The target was a DUF4325 domain-containing protein from Leptotrichiaceae.

Target sequence: MEINVKELIKTEFAIKAEKGEILHKELEKGIKKNEEIVLDFSGIEASTTRFFNVSIGKLYGEFSEETIDNIKINNANEVVANQIEVSKNGSKIFYSSK

Starting minibinder: GRYEATATFKDNPDYYDFDITYKDANGKTPTITLTVPKTSPDVDITIVGNYKYIIVGVDTENSDGKEVEVVAVVKTDIKTKETEVKAVVYDLNN

The predicted pose of the binder on its target:
Amino acid sequence: MEINVKELIKTEFAIKAEKGEILHKELEKGIKKNEEIVLDFSGIEASTTRFFNVSIGKLYGEFSEETIDNIKINNANEVVANQIEVSKNGSKIFYSSK
Amino acid sequence: GRYEATATFKDNPDYYDFDITYKDANGKTPTITLTVPKTSPDVDITIVGNYKYIIVGVDTENSDGKEVEVVAVVKTDIKTKETEVKAVVYDLNN
């Protein structure tokens, strides 16, 4: 399962929580079907940790860390990639304390 | 539509201020004035290498009363304090 994030959310800006929910639902579907997931960030110019907390971070409350960490990330620029890692690390801590 | 915009940025104690202008499809030059609290959920701050990035995304009205989405990215060199501002405007009524 390859997801082009820009095509899915219809903007080069992965910022708003509502757009994060769109991605979250697609990731849930792929994980529940045991599909290998590749996220393609080609054309994403800017993002926020808020977007990633909603889209990816929430998955740590639903599925194992191994499952979420097997999602491949392609073509994220340096800032976007850093924000993804910050969100994943914070979410692992948050959901492990629940 | 999507419009490349020109923006200025001011870092106040409790707020970020932006003055934004762009050329719309009709050749008019609408403006947007944003004052965004630093505690707003619409603000994200990320440090990568020697650069601080401030990212803001809001829905607002331009000077013509039309609903738009504005995205602004402020990149600041932590050592020199040199700052670049980029902005894009999306027309929400199309």
């Amino acid at each position: 399962m390859e997801i082009n994030v820009k095509e899915l959310i219809k903007t080069e800006f992965a910022i708003k929580a509502e757009k994060g929910e769109i991605l979250h639902k697609e990731l849930e579907k792929g994980i529940k079907k045991n599909e290998e997931i590749v996220l393609d960030f080609s054309g994403i110019e800017a993002s926020t940790t808020r977007f990633f907390n909603v889209s990816i971070g929430k998955l740590y409350g639903e599925f194992s860390e191994e499952t979420i960490d097997n999602i491949k990330i392609n073509n994220a620029n340096e800032v976007v990639a850093n924000q993804i890692e910050v969100s994943k690390n914070g979410s692992k801590i948050f959901y492990s304390s629940k | 539509g999507r419009y490349e915009a020109t923006a200025t940025f001011k870092d106040n104690p409790d707020y970020y201020d932006f003055d934004i202008t762009y050329k719309d499809a009709n050749g008019k030059t609408p403006t947007i004035t944003l004052t965004v609290p630093k505690t707003s959920p619409d603000v994200d701050i990320t440090i990568v290498g020697n650069y601080k990035y401030i990212i803001v995304g809001v829905d607002t009205e331009n000077s013509d009363g039309k609903e738009v989405e504005v995205v602004a990215v402020v990149k600041t060199d932590i050592k020199t304090k040199e700052t670049e501002v980029k902005a894009v405007v999306y027309d929400l009524n199309n």

All structures here were predicted, and every statement about binding came from computation rather than measurement.

## Mutant 1: T46I and V48I

With T46I and V48I, both on binder strand 5, predicted affinity was essentially unchanged. I46 gave up threonine's hydrogen bond to target Q83 but lay against target N82 and Q83, while I48 kept valine's contacts with target E78, V79 and N82. The added nonpolar bulk brought no net gain, so the starting design remained the reference.

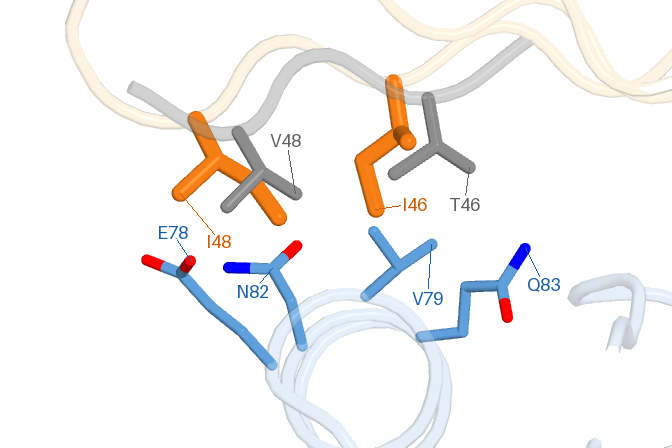
T46I and V48I beside target E78, V79, N82 and Q83, with old side chains gray, new ones orange and target residues blue. Each close-up shows one of several predicted models, with close polar atoms joined by dashes; the text goes by what most predictions agree on, which may be fewer bonds.

## Mutant 2: P41E and Y90K

The mutant carrying P41E and Y90K was predicted to bind far better. In a binder loop, E41 kept proline's backbone hydrogen bond to target R50 and added a salt bridge to it. On strand 8, K90 replaced tyrosine's hydrogen bond to target E12 with a salt bridge and still rested against target F13. Both mutations set a charge opposite its complement, which probably explained the gain, though their shares could not be separated. This mutant became the reference.

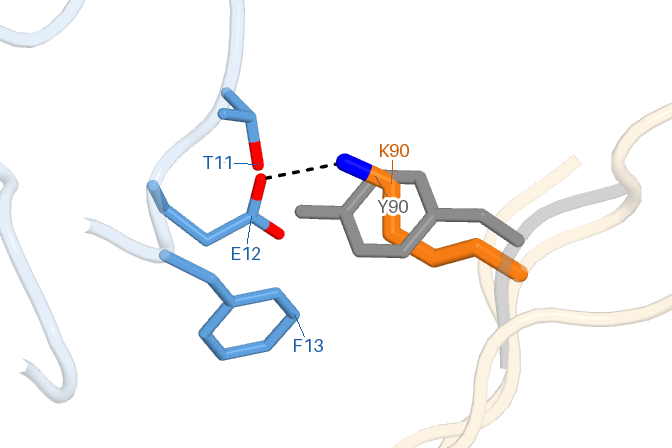
Y90K with target T11, E12 and F13.

## Mutant 3: Y53R

Y53R, on strand 6, ranked far lower. The tyrosine had leaned against target V79, and with arginine the binder could no longer be placed reliably on the target. A flexible, charged side chain was probably a poor substitute for an aromatic ring beside that nonpolar residue. Y53 was kept.

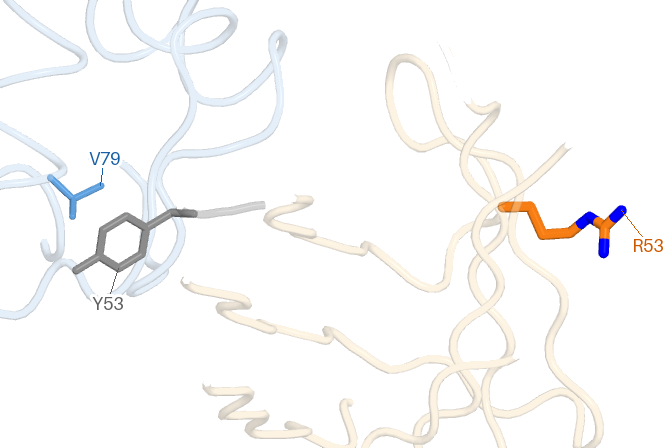
Y53R laid onto the earlier design's pose, with target V79.

## Mutant 4: I47R

I47R left computed binding about where it was. This strand 5 position only grazed target N82, as either isoleucine or arginine, so the new charge apparently had little to act on. The reference did not change.

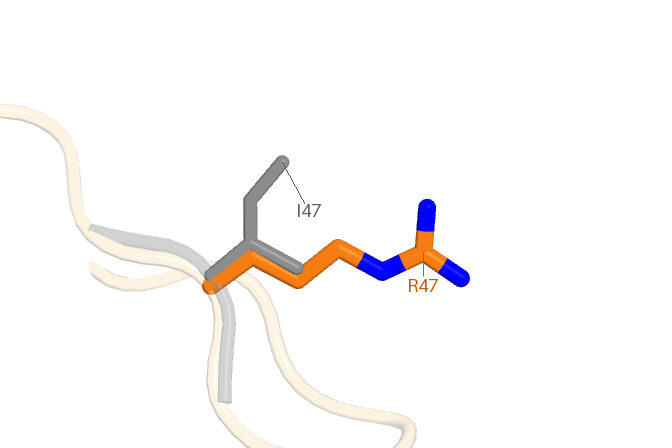
I47R, with no target residue close enough to draw.

## Mutant 5: P30Q

Predicted affinity increased with P30Q. Neither residue at this strand 4 position made steady contact with the target, although binder D44 gained a hydrogen bond to target Q83. Replacing proline, which lacks a backbone NH, may have regularized the strand, but any such effect was indirect. Q30 was carried into the new reference.

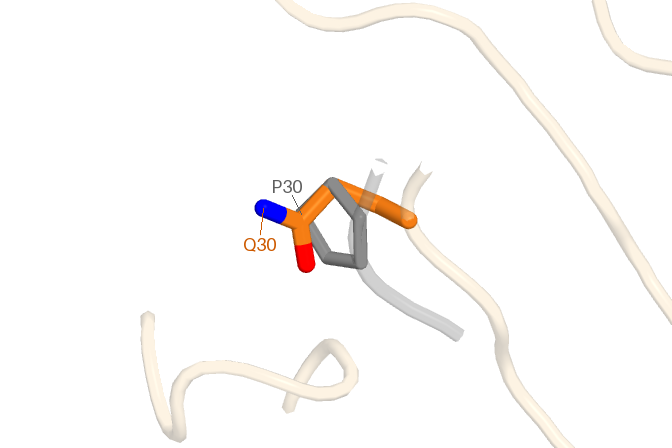
P30Q, with no target residue within drawing range.

## Mutant 6: R2L and D44N

Computed binding went down sharply with R2L and D44N. On strand 1, R2 had formed salt bridges with target E12 and E45; leucine merely lay against them and target F13. On strand 5, N44 still met target T48 and hydrogen-bonded to T49, but lost aspartate's bonds to the T49 backbone and to Q83. Binder T46 also shifted from target Q83 to N82. Removing either charge could have been responsible, and both mutations were discarded.

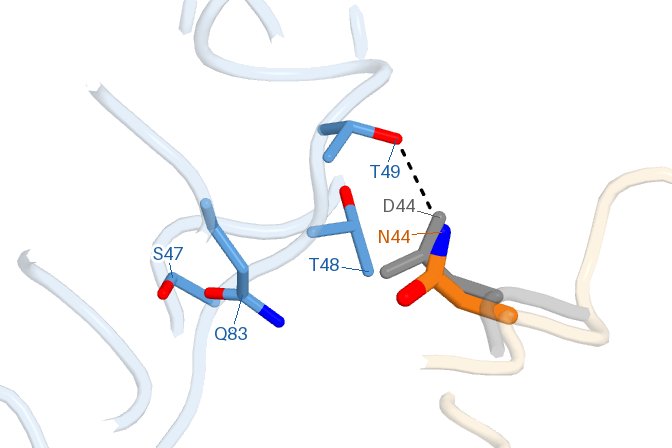
D44N with target S47, T48, T49 and Q83.

## Mutant 7: E41K and Y53R

Combining E41K with Y53R gave a mutant that ranked far below the reference. No dependable binding arrangement emerged. Lysine put a positive charge where glutamate had paired with target R50, and arginine again displaced the ring beside target V79. Y53R had done as badly alone, so the cost of the charge reversal remained unknown. Neither was retained.

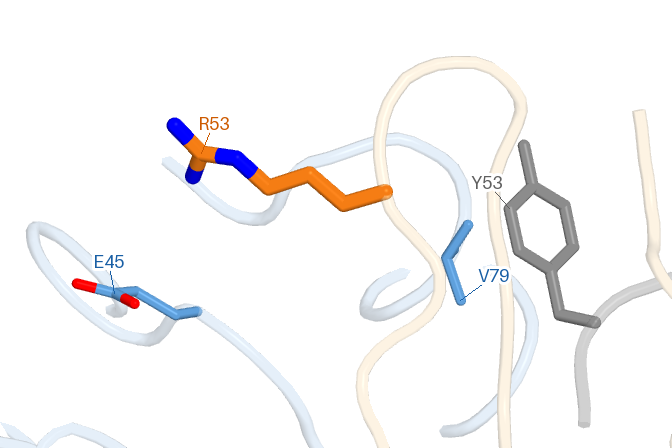
Y53R superimposed on the earlier design's pose, with target E45 and V79.

## Mutant 8: R2H and E41L

R2H together with E41L was predicted to bind much worse. Histidine, shorter and mostly neutral, offered one hydrogen bond to target E12 in place of arginine's salt bridges to target E12 and E45. L41 lost the salt bridge to target R50 and hardly reached it, and binder K90 lost its close fit against target E12 and F13. The missing charge pairs were the likely cause, and the reference stood.

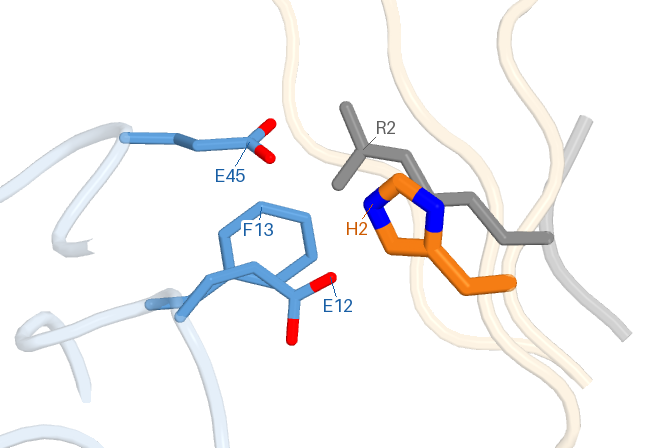
R2H with target E12, F13 and E45.

## Mutant 9: I45Y

The I45Y mutant ranked about level with the reference. Although it sat between two interface residues on strand 5, this position had no lasting target contact before or after, consistent with the way side chains alternate faces along a strand. Binder T46 moved its hydrogen bond from target Q83 to N82 at no evident cost. The mutation was not adopted.

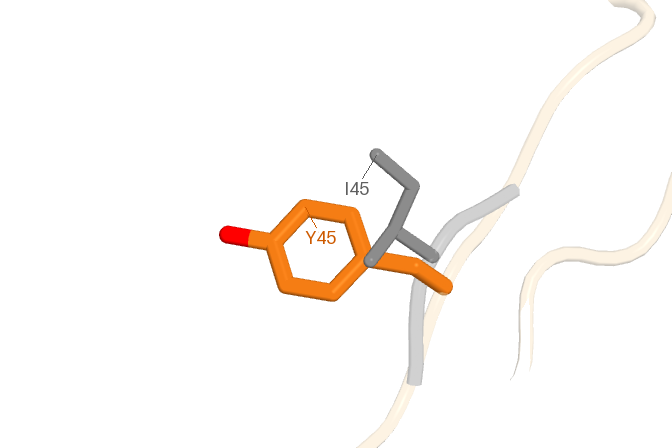
I45Y, with no target residue near enough to show.

## Mutant 10: V73T

Predicted affinity decreased steeply with V73T, on strand 7. Valine had only brushed target A46, yet the threonine mutant could not be docked with any certainty. So slight a contact did not explain the drop; a hydroxyl in place of a methyl may have been unfavorable in nonpolar surroundings. V73 stayed.

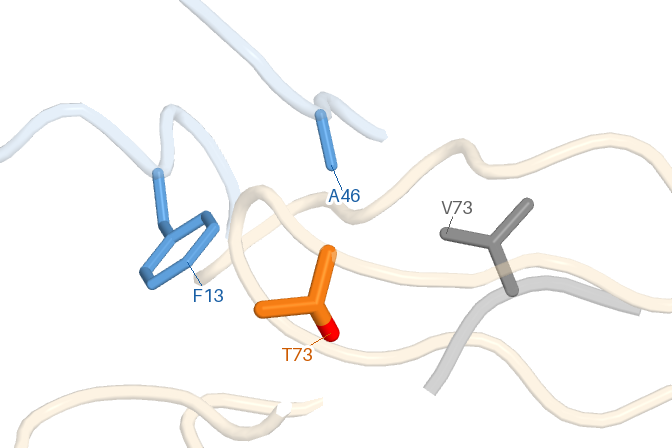
V73T laid onto the earlier design's pose, with target F13 and A46.

## Mutant 11: D11E

With D11E, computed binding went up. The mutation lengthened an acidic side chain on strand 2 by one carbon, and neither version engaged the target consistently, so the contacts offered no explanation. This mutant became the reference.

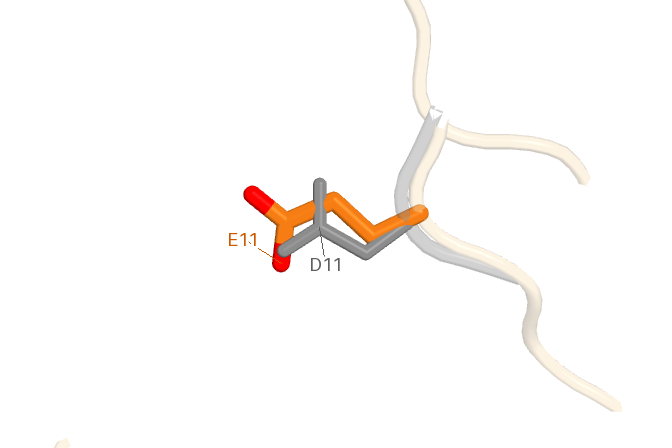
D11E, with no target residue close enough to draw.

## Mutant 12: V71S

V71S was predicted to bind far worse. On strand 7, valine had nestled against target F13 and I15, whereas the smaller, polar serine reached only F13. Binder I55 picked up contact with I15, but binder R2 lost its salt bridge to target E45. The hydrophobic patch on the target appeared to need a nonpolar partner at this position, and valine was retained.

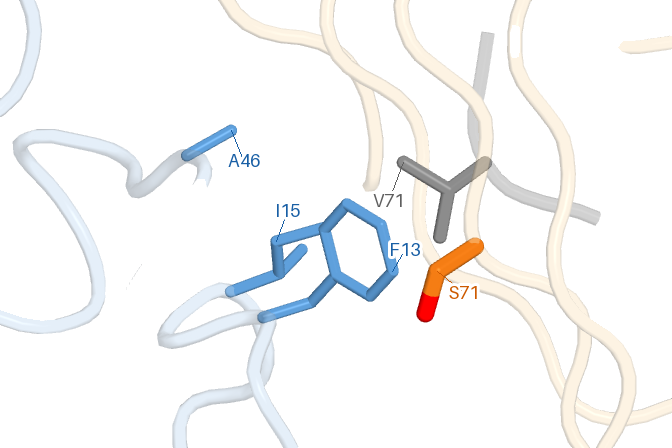
V71S with target F13, I15 and A46.

## Mutant 13: F9Y and V48I

The pair F9Y and V48I ranked much lower. Position 9, on strand 2, had no steady target contact with either ring. I48 met target E78, V79 and N82 just as valine had, while binder T46 lost its snug contact with target Q83. Because V48I had been tolerated alongside T46I, suspicion fell on the new hydroxyl of Y9, but neither mutation was tested alone. Both were dropped.

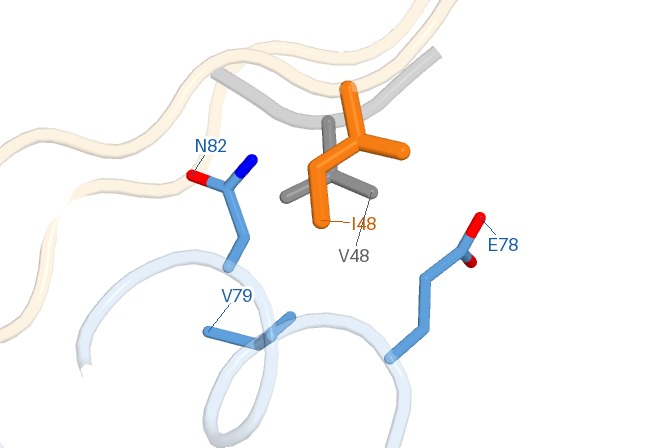
V48I with target E78, V79 and N82.

## Mutant 14: D59S

D59S caused a large decrease in predicted affinity. The aspartate on strand 6 had formed a salt bridge with target K16, which neutral serine scarcely reached. Binder E69 paired with K16 instead, apparently without making up the loss, and binder T46 lost its hydrogen bond to target Q83. D59 was kept.

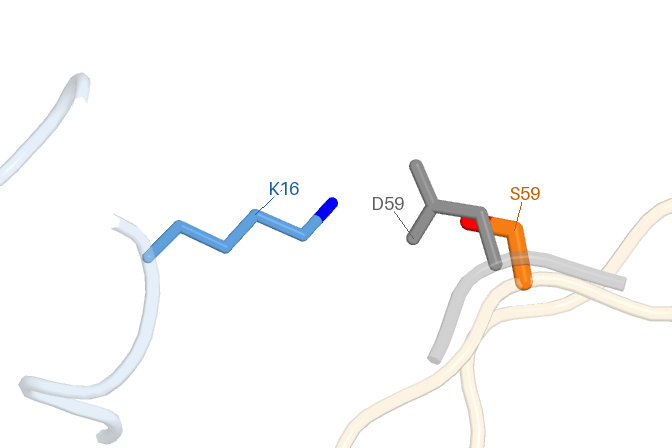
D59S with target K16.

## Mutant 15: R2A

Computed binding went down a long way with R2A. Alanine removed the salt bridges to target E12 and E45, leaving only a glancing contact with E12, and binder K90 no longer lay against that glutamate. This single mutation supported the reading suggested by the leucine and histidine mutants, that the two target acids favored a long, positive side chain here. The reference kept R2.

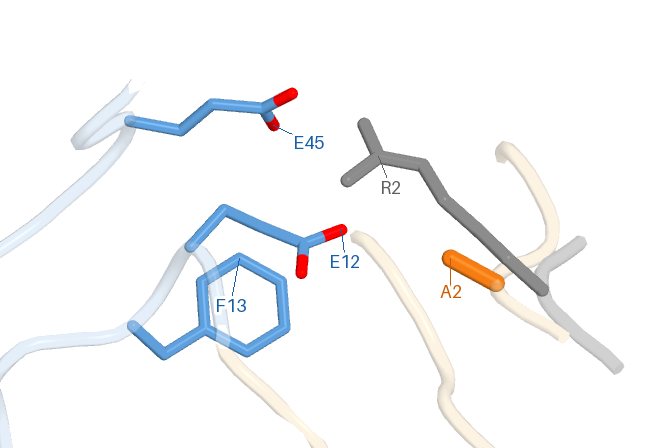
R2A with target E12, F13 and E45.

## Mutant 16: V73T

V73T, now made in the reference containing E11, again ranked far lower. This time a complex was modelled, in which threonine lacked even valine's faint contact with target A46. Binder T46 switched from target Q83 to N82, E69 paired with target K16, and K90 lost some contact with target E12. These scattered shifts gave no clear cause, but the repeat strengthened the case for keeping valine.

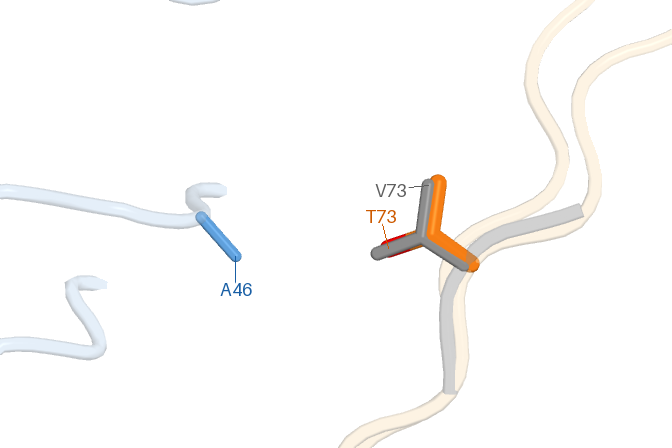
V73T with target A46.

## Mutant 17: D44L

The D44L mutant was predicted to bind much worse. Aspartate had sat against target T48 and hydrogen-bonded to target T49 and Q83; with leucine, whose side chain cannot form such bonds, no trustworthy complex was obtained. Together with the asparagine mutant, this suggested that the site favored a small carboxylate. The mutation was rejected.

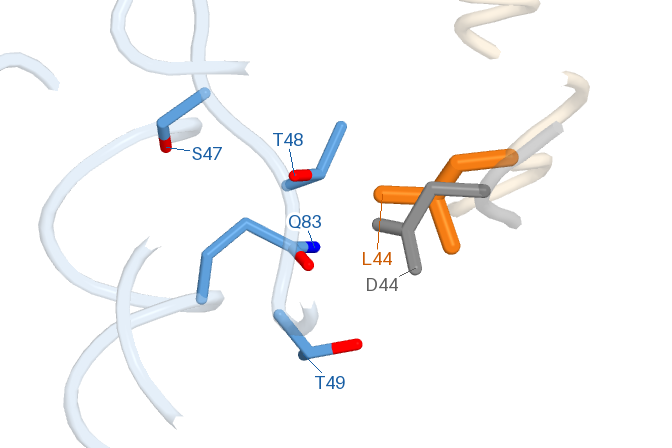
D44L laid onto the earlier design's pose, with target S47, T48, T49 and Q83.

## The final design

The best design was mutant 11, which carried D11E, P30Q, P41E and Y90K. It ranked far higher than the start, and its interface was predicted with confidence.

Final sequence: GRYEATATFKENPDYYDFDITYKDANGKTQTITLTVPKTSEDVDITIVGNYKYIIVGVDTENSDGKEVEVVAVVKTDIKTKETEVKAVVKDLNN

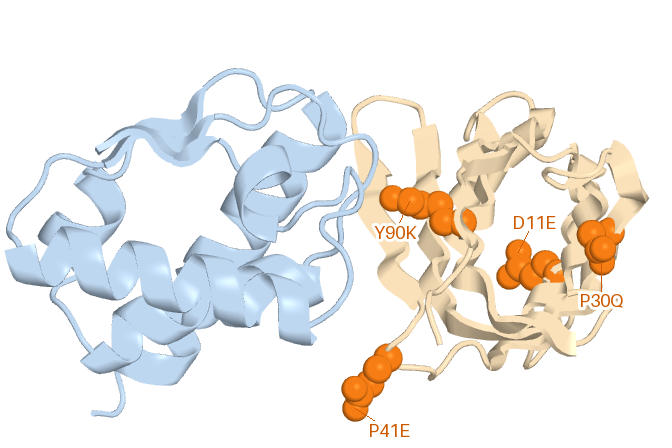
The whole final complex, with the target pale blue, the binder pale orange and side chains that differ from the start as orange spheres.

## What the target favored

The predictions favored a binder that matched the target's charges: R2 against target E12 and E45, K90 against target E12, D59 against target K16, and E41 and D42 against target R50. Single mutations supported R2 and D59, while E41 and K90 earned their place as a pair. Binder D44 supplied a compact hydrogen-bond acceptor for target T49 and Q83.

Nonpolar surfaces called for nonpolar partners: binder V71 against target F13 and I15, V88 against target F13, and V48 and the Y53 ring against target V79. Binder V73 was best left as valine despite its marginal contact. Binder positions 45 and 47 tolerated the substitutions tried, and the hydrogen bond from binder T46 seemed dispensable. Away from the interface, Q30 and E11 were favored for reasons that stayed unclear.

The changes to avoid, according to the predictions, were removing the charge at binder position 2, 44 or 59, putting arginine at 53, and introducing a small polar side chain at 71 or 73.